Student: The target is a DUF1858 domain-containing protein from Vagococcus: MIKISKEATVFDLIETYPKIKDILIELGLNGVENPLMLRTAGKKMTVFKGAKMKKIPWDDVVNKFQENGIIFEEEAE

The starting nanobody is: QVQLQESGGGLVQAGGSLRLSCTTSGFTGRFGALSWFRQAPGEEREFVGRILIRKGDTRYADSVKGRFTISRDNAKNTFYLQMNSLKTEDTAVYYCAAWDSAKRKLYWGQGTQVTVSS

Backbone model:
């Protein structure tokens, strides 16, 4: 089971776990297909912020990541 | 306090069937999904399937698709994993997990052992 931080950038996540790129595309976060955008905007974007901008419900993001063996670490517990 | 408890594990011969239960307590009705995961010795915990609590939509890992079915009992806060046509590679500790949308927290059960003999 892979645990990732909510504060990790999209760039860092995809560099560490390449399969996250496909997960984000399936969710409708297609900007990650553009290498220039990934190398620039992706270094400042989180999955949470991207999902909010695209109006993708956070529960949908969490469910899709879990289906791929990835969970987000909780905020302060 | 949210608590999840799996039950129904045991020893079964290949080709057999087994039904696991996940009983939830402290559930506020705001959970988005109930999932099943499994972990074989020396392996990473892997996704098995999930049910969306509000819509009832299900999804399964390719390795169990067509053999495993998730269902729920609306009156009892109990979820089931029906496992048919079991194979030795299905041997693992099975966990249920619930995503609490309001608290943004994933809750886990303690696990139940399933052993499939040839």
């Amino acid at each position: 089971m892979i645990k990732i931080s909510k504060e990790a950038t999209v760039f860092d996540l995809i560099e560490t776990y390449p399969k996250i790129k496909d997960i984000l595309i399936e969710l409708g976060l297609n900007g990650v297909e553009n290498p220039l955008m990934l190398r620039t905007a992706g270094k400042k974007m989180t999955v949470f912020k991207g999902a909010k901008m695209k109006k993708i419900p956070w529960d949908d993001v969490v469910n899709k990541f879990q289906e791929n063996g990835i969970i987000f670490e909780e905020e302060a517990e | 306090q949210v608590q999840l408890q799996e039950s129904g594990g045991g020893l079964v011969q290949a080709g057999g069937s087994l039904r696991l239960s996940c009983t939830t307590s402290g559930f506020t009705g705001r959970f988005g999904a109930l999932s099943w995961f499994r972990q074989a010795p020396g392996e990473e915990r892997e996704f098995v399937g999930r049910i969306l609590i509000r819509k009832g939509d299900t999804r399964y890992a390719d390795s169990v698709k067509g053999r495993f079915t998730i269902s729920r009992d609306n009156a009892k806060n109990t979820f089931y994993l029906q496992m048919n046509s079991l194979k030795t590679e299905d041997t693992a500790v099975y966990y249920c997990a619930a995503w609490d949308s309001a608290k943004r927290k994933l809750y886990w059960g303690q696990g139940t052992q399933v052993t499939v003999s040839s």

Tutor: All structures and binding outcomes here are computed predictions, not measurements.

Student: Numbering sequentially along each chain, what does G32Y in the nanobody's CDR1 do?

Tutor: Computed binding goes up. Glycine only grazes the target's D59, whereas tyrosine lies against D59 and N63 and hydrogen bonds to D60, probably filling unused space. Elsewhere, binder W99 gains contact with target E75, while binder S101 loses its hydrogen bond to D59 and W108 leaves target M1. G32Y is carried forward.

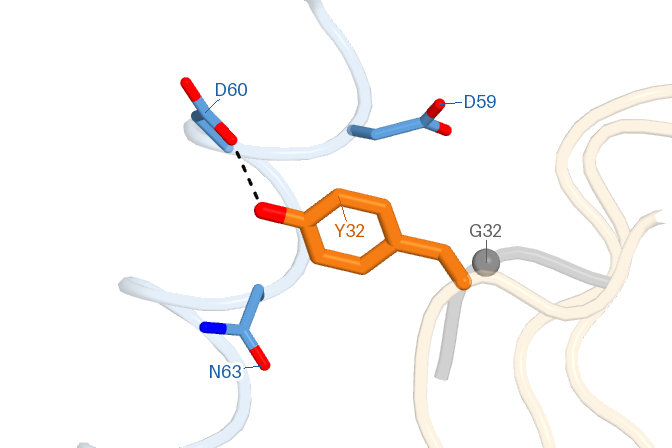
G32Y beside target D59, D60 and N63, with the old side chain gray, the new one orange and target residues blue. Dashes in these pictures mark polar contacts in a single prediction; the description keeps to bonds found in a majority of the models.

Student: What about Y32K at the same position?

Tutor: Predicted binding is greatly reduced. Lysine might seem a natural partner for the target's acidic D59 and D60, but no reliable complex emerges. A flexible, charged chain apparently cannot replace tyrosine's broad ring and hydrogen bond.

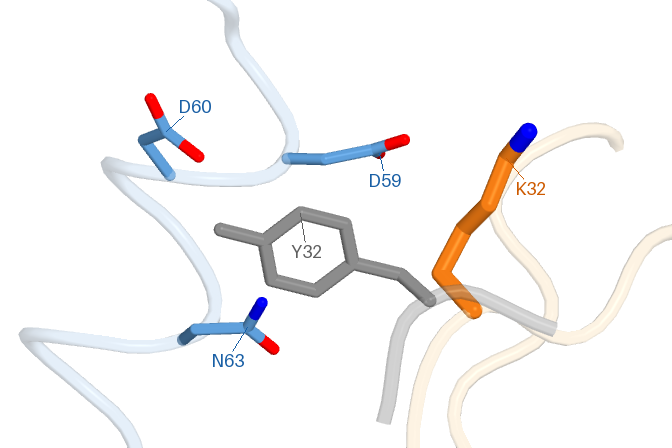
Y32K beside target D59, D60 and N63.

Student: How does S101E in CDR3 fare?

Tutor: It is a far poorer predicted binder, with no dependable placement on the target. Serine sits at the edge of target D59, so glutamate could bring both crowding and charge repulsion.

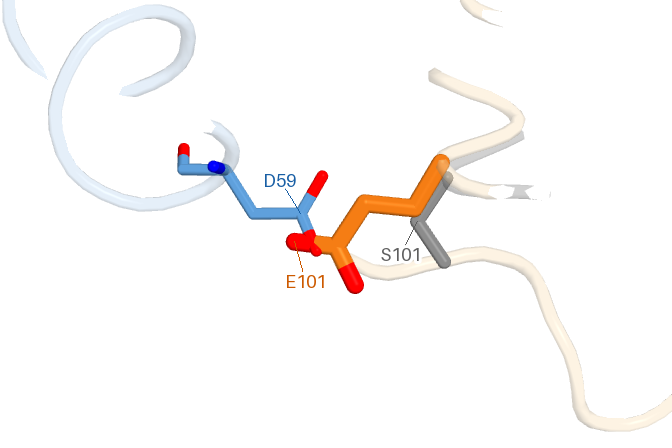
S101E near target D59, with the variant laid onto the earlier design's pose.

Student: And a hydrophobic swap there, S101I?

Tutor: Computed binding goes down. Isoleucine makes fuller contact with target D59 than serine does, but binder R104 comes away from target F48. Covering a carboxylate with hydrocarbon is probably a poor trade.

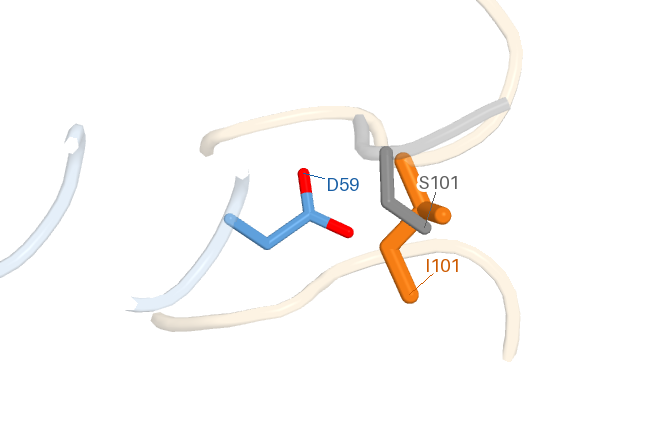
S101I near target D59.

Student: Further along CDR3, what happens with R104N?

Tutor: Predicted binding is reduced. Arginine rests against the target's F48 and W58, despite the nearby positive charge of K6. Asparagine only skims K6, W58 and E74, and binder W99 loses target E75. Reaching the aromatic patch seems to matter more than relieving the repulsion.

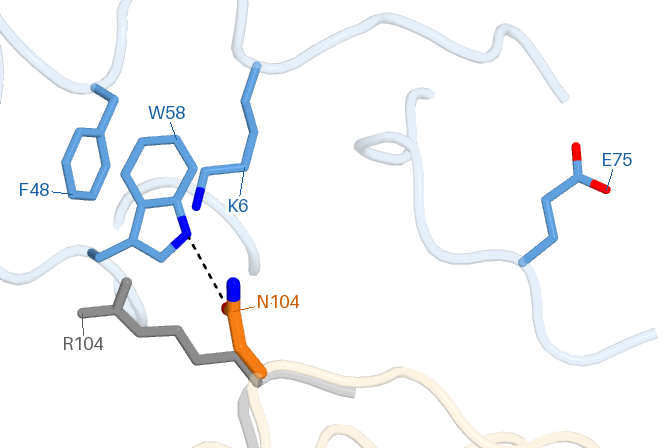
R104N with target K6, F48, W58 and E75.

Student: What does W99T do in the same loop?

Tutor: Computed binding falls sharply. Tryptophan hydrogen bonds to target D59 while lying against V62 and E75, and with threonine the complex becomes uncertain. A small side chain presumably cannot span those partners.

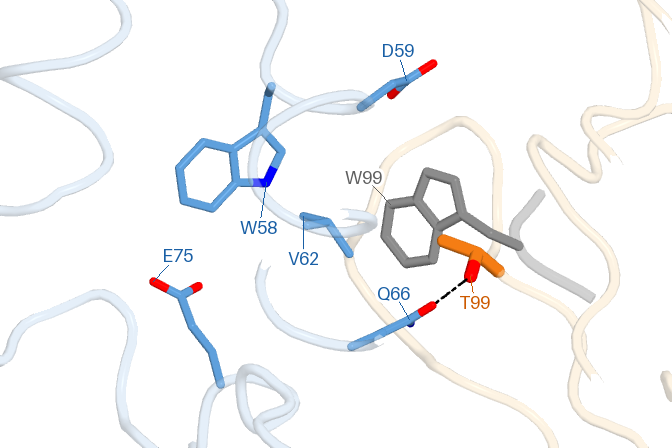
W99T with target W58, D59, V62, Q66 and E75.

Student: Back at binder position 101, how about S101N?

Tutor: This variant is a much poorer predicted binder and has no convincing bound arrangement. Asparagine is neutral, so repulsion from target D59 cannot explain every loss here. Serine's small size may be what suits the site.

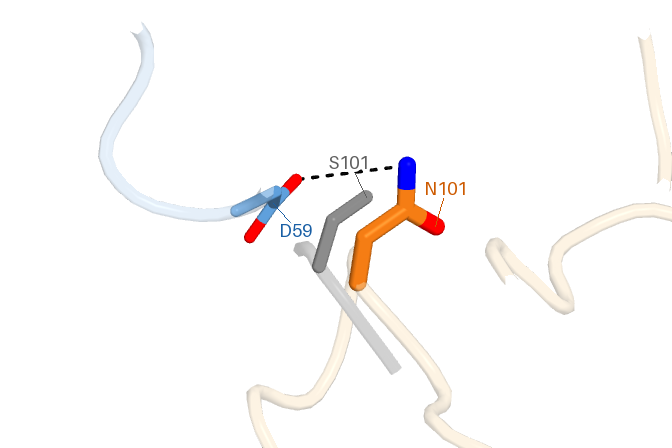
S101N near target D59.

Student: What comes of F31L in CDR1?

Tutor: Predicted binding is improved. Neither phenylalanine nor leucine keeps steady contact with the target, so the contacts don't explain the gain. The best design so far now carries F31L and G32Y.

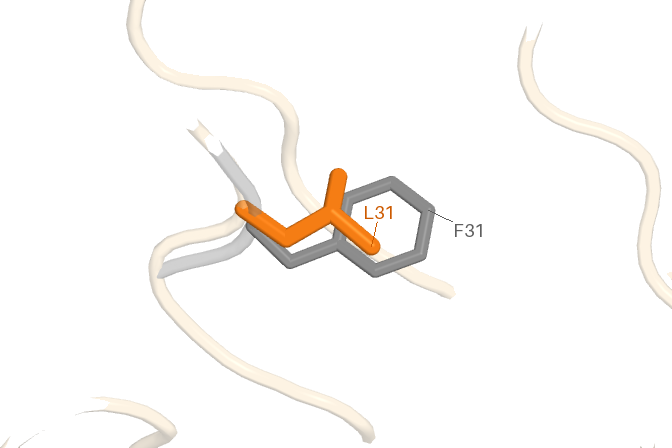
F31L, with no target residue close enough to be drawn.

Student: Moving to CDR2, what about R50T?

Tutor: Computed binding goes down steeply. Arginine lies along target E67, forms a salt bridge with it and hydrogen bonds to N63. Threonine has neither that reach nor that charge, which probably explains why no trustworthy complex is modelled.

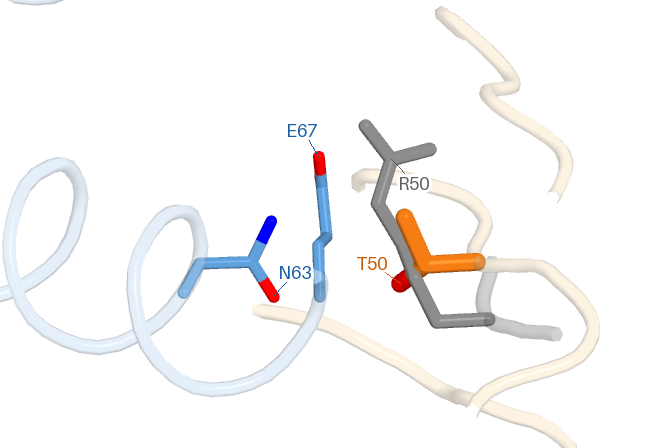
R50T with target N63 and E67.

Student: With F31L in place, how does Y32K fare?

Tutor: Again, predicted binding is greatly reduced. Without tyrosine against target D59, D60 and N63, this variant has no well-defined placement. Changing the neighbouring residue does not make lysine acceptable.

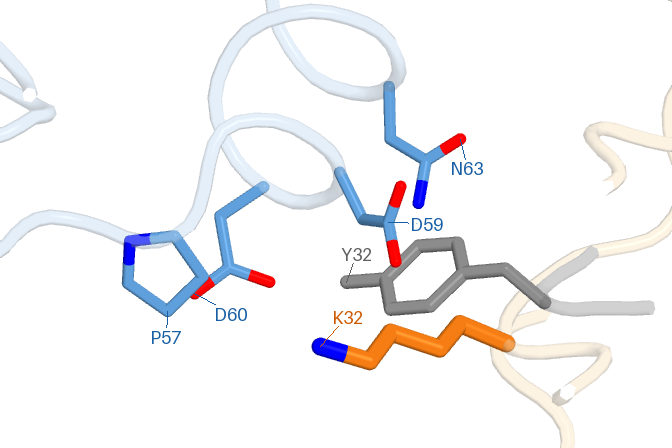
Y32K with target P57, D59, D60 and N63.

Student: What is the effect of L106N in CDR3?

Tutor: It gives a poorer predicted binder. Leucine leans on target Q66, and its backbone hydrogen bonds to the backbone of E75 and E77. Asparagine exchanges these contacts for a hydrogen bond to Q66. A side-chain swap can thus cost backbone contacts, perhaps by shifting the loop.

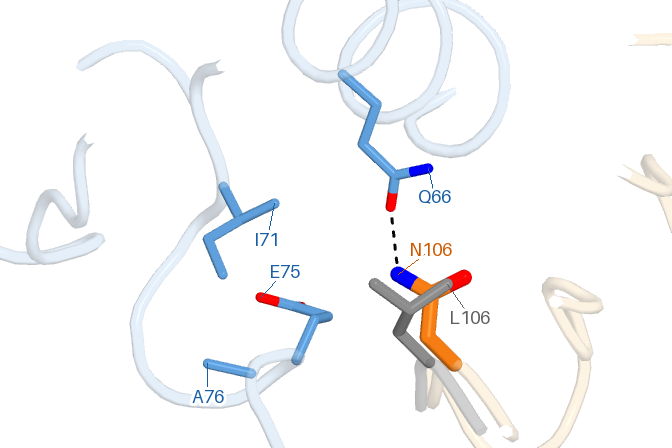
L106N with target Q66, I71, E75 and A76.

Student: And R50S, back in CDR2?

Tutor: Computed binding drops a long way, leaving no credible bound structure. Like threonine, serine is short and neutral, and seems unable to replace arginine's links to target N63 and E67.

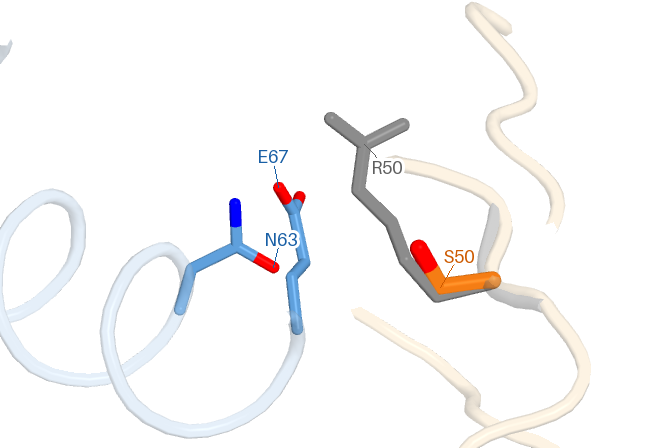
R50S near target N63 and E67, with the variant laid onto the earlier design's pose.

Student: What does S101H do in CDR3?

Tutor: Predicted binding is much reduced, and the nanobody's placement is uncertain. Histidine puts a ring where serine just brushes target D59. Glutamate, isoleucine, asparagine and histidine are all larger than serine, suggesting that room is limited, although size alone doesn't explain why isoleucine costs least.

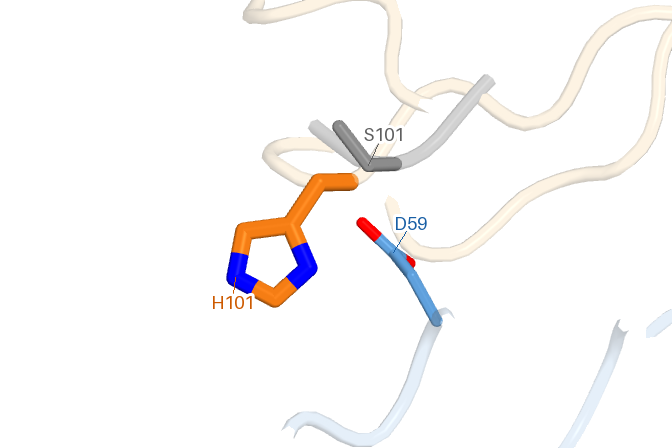
S101H near target D59.

Student: How about A33N in CDR1?

Tutor: This is a better predicted binder. Alanine hardly reaches target N63, while asparagine hydrogen bonds to both N63 and Q66. Amides can both donate and accept hydrogen bonds, which likely makes them good partners for each other. Binder W108 also regains target M1, though binder L106 no longer leans on Q66. A33N joins F31L and G32Y in the best design so far.

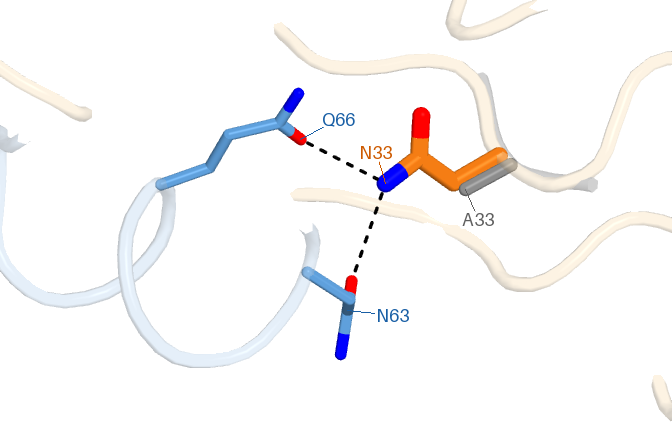
A33N with target N63 and Q66.

Student: What about asparagine next door, Y32N?

Tutor: Computed binding goes down. Asparagine stays against target D59 and hydrogen bonds to D59 and N63, but gives up tyrosine's bond to D60 and its packing against N63. Elsewhere, binder R50 loses its bond to N63 and W99 loses target E75. That comes despite binder S101 bonding to D59, K105 meeting target E74 and R104 moving clear of target K6. These gains apparently do not make up for the ring.

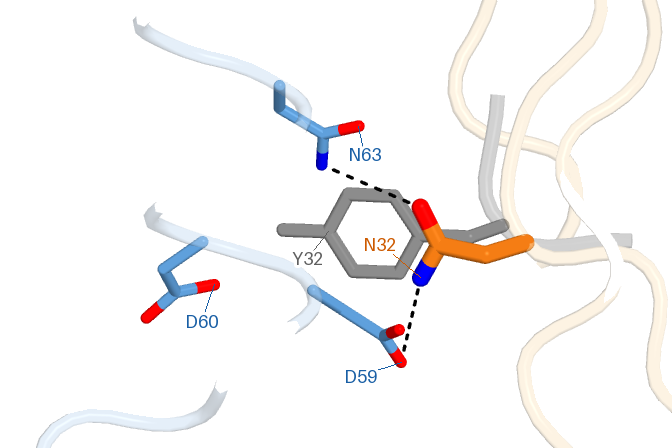
Y32N with target D59, D60 and N63.

Student: And L52I in CDR2?

Tutor: Predicted binding is essentially unchanged. Both side chains only brush target N63, so moving the branch point probably matters little. The binder keeps L52.

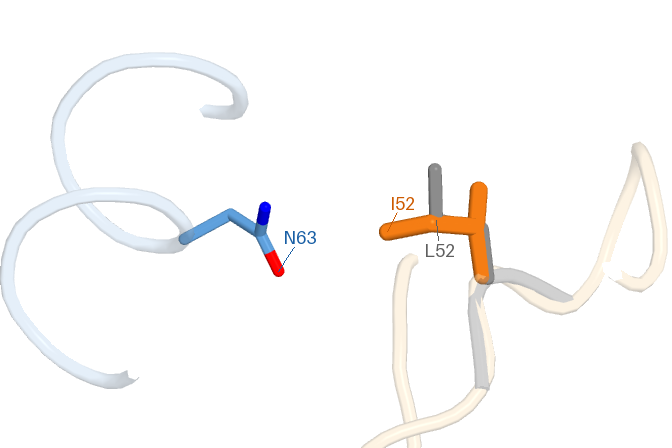
L52I near target N63.

Student: Which design comes out best overall?

Tutor: The one carrying F31L, G32Y and A33N, a far better predicted binder than the start, with a confidently modelled interface: QVQLQESGGGLVQAGGSLRLSCTTSGFTGRLYNLSWFRQAPGEEREFVGRILIRKGDTRYADSVKGRFTISRDNAKNTFYLQMNSLKTEDTAVYYCAAWDSAKRKLYWGQGTQVTVSS

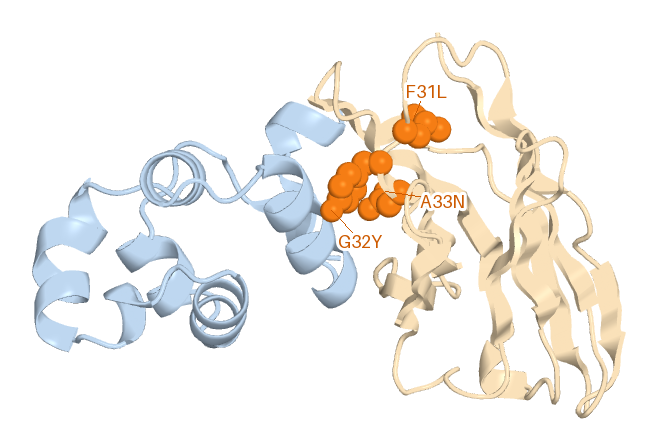
The whole final complex, with the target pale blue, the binder pale orange and the side chains of F31L, G32Y and A33N as orange spheres.

Student: So what does this target want from a binder?

Tutor: The predictions favor a mix of broad rings, hydrogen bonding and positive charge along the target's helical stretch from D59 to E67. In CDR1, that means tyrosine at 32, covering target D59 and N63 and reaching D60, and asparagine at 33, pairing with N63 and Q66. Leucine is preferred to phenylalanine at 31, for reasons the contacts don't reveal. In CDR2, a long, positive arginine at 50 holds target E67, alongside binder R59.

In CDR3, they favor tryptophan at 99 to span target D59, V62 and E75, a small serine at 101, arginine at 104 to reach target F48, and leucine at 106, whose backbone pairs with target E75. The binder's framework residues F37, R45 and W108 surround target M1, and F47 lies against Q66 and E67, though no variant tests these or R59.

The predictions argue against shortening binder residues 50, 99 or 104, enlarging 101, putting asparagine at 106, or trading the ring at 32 for lysine or asparagine. A matching charge or an extra hydrogen bond seems worth little here if it costs existing packing.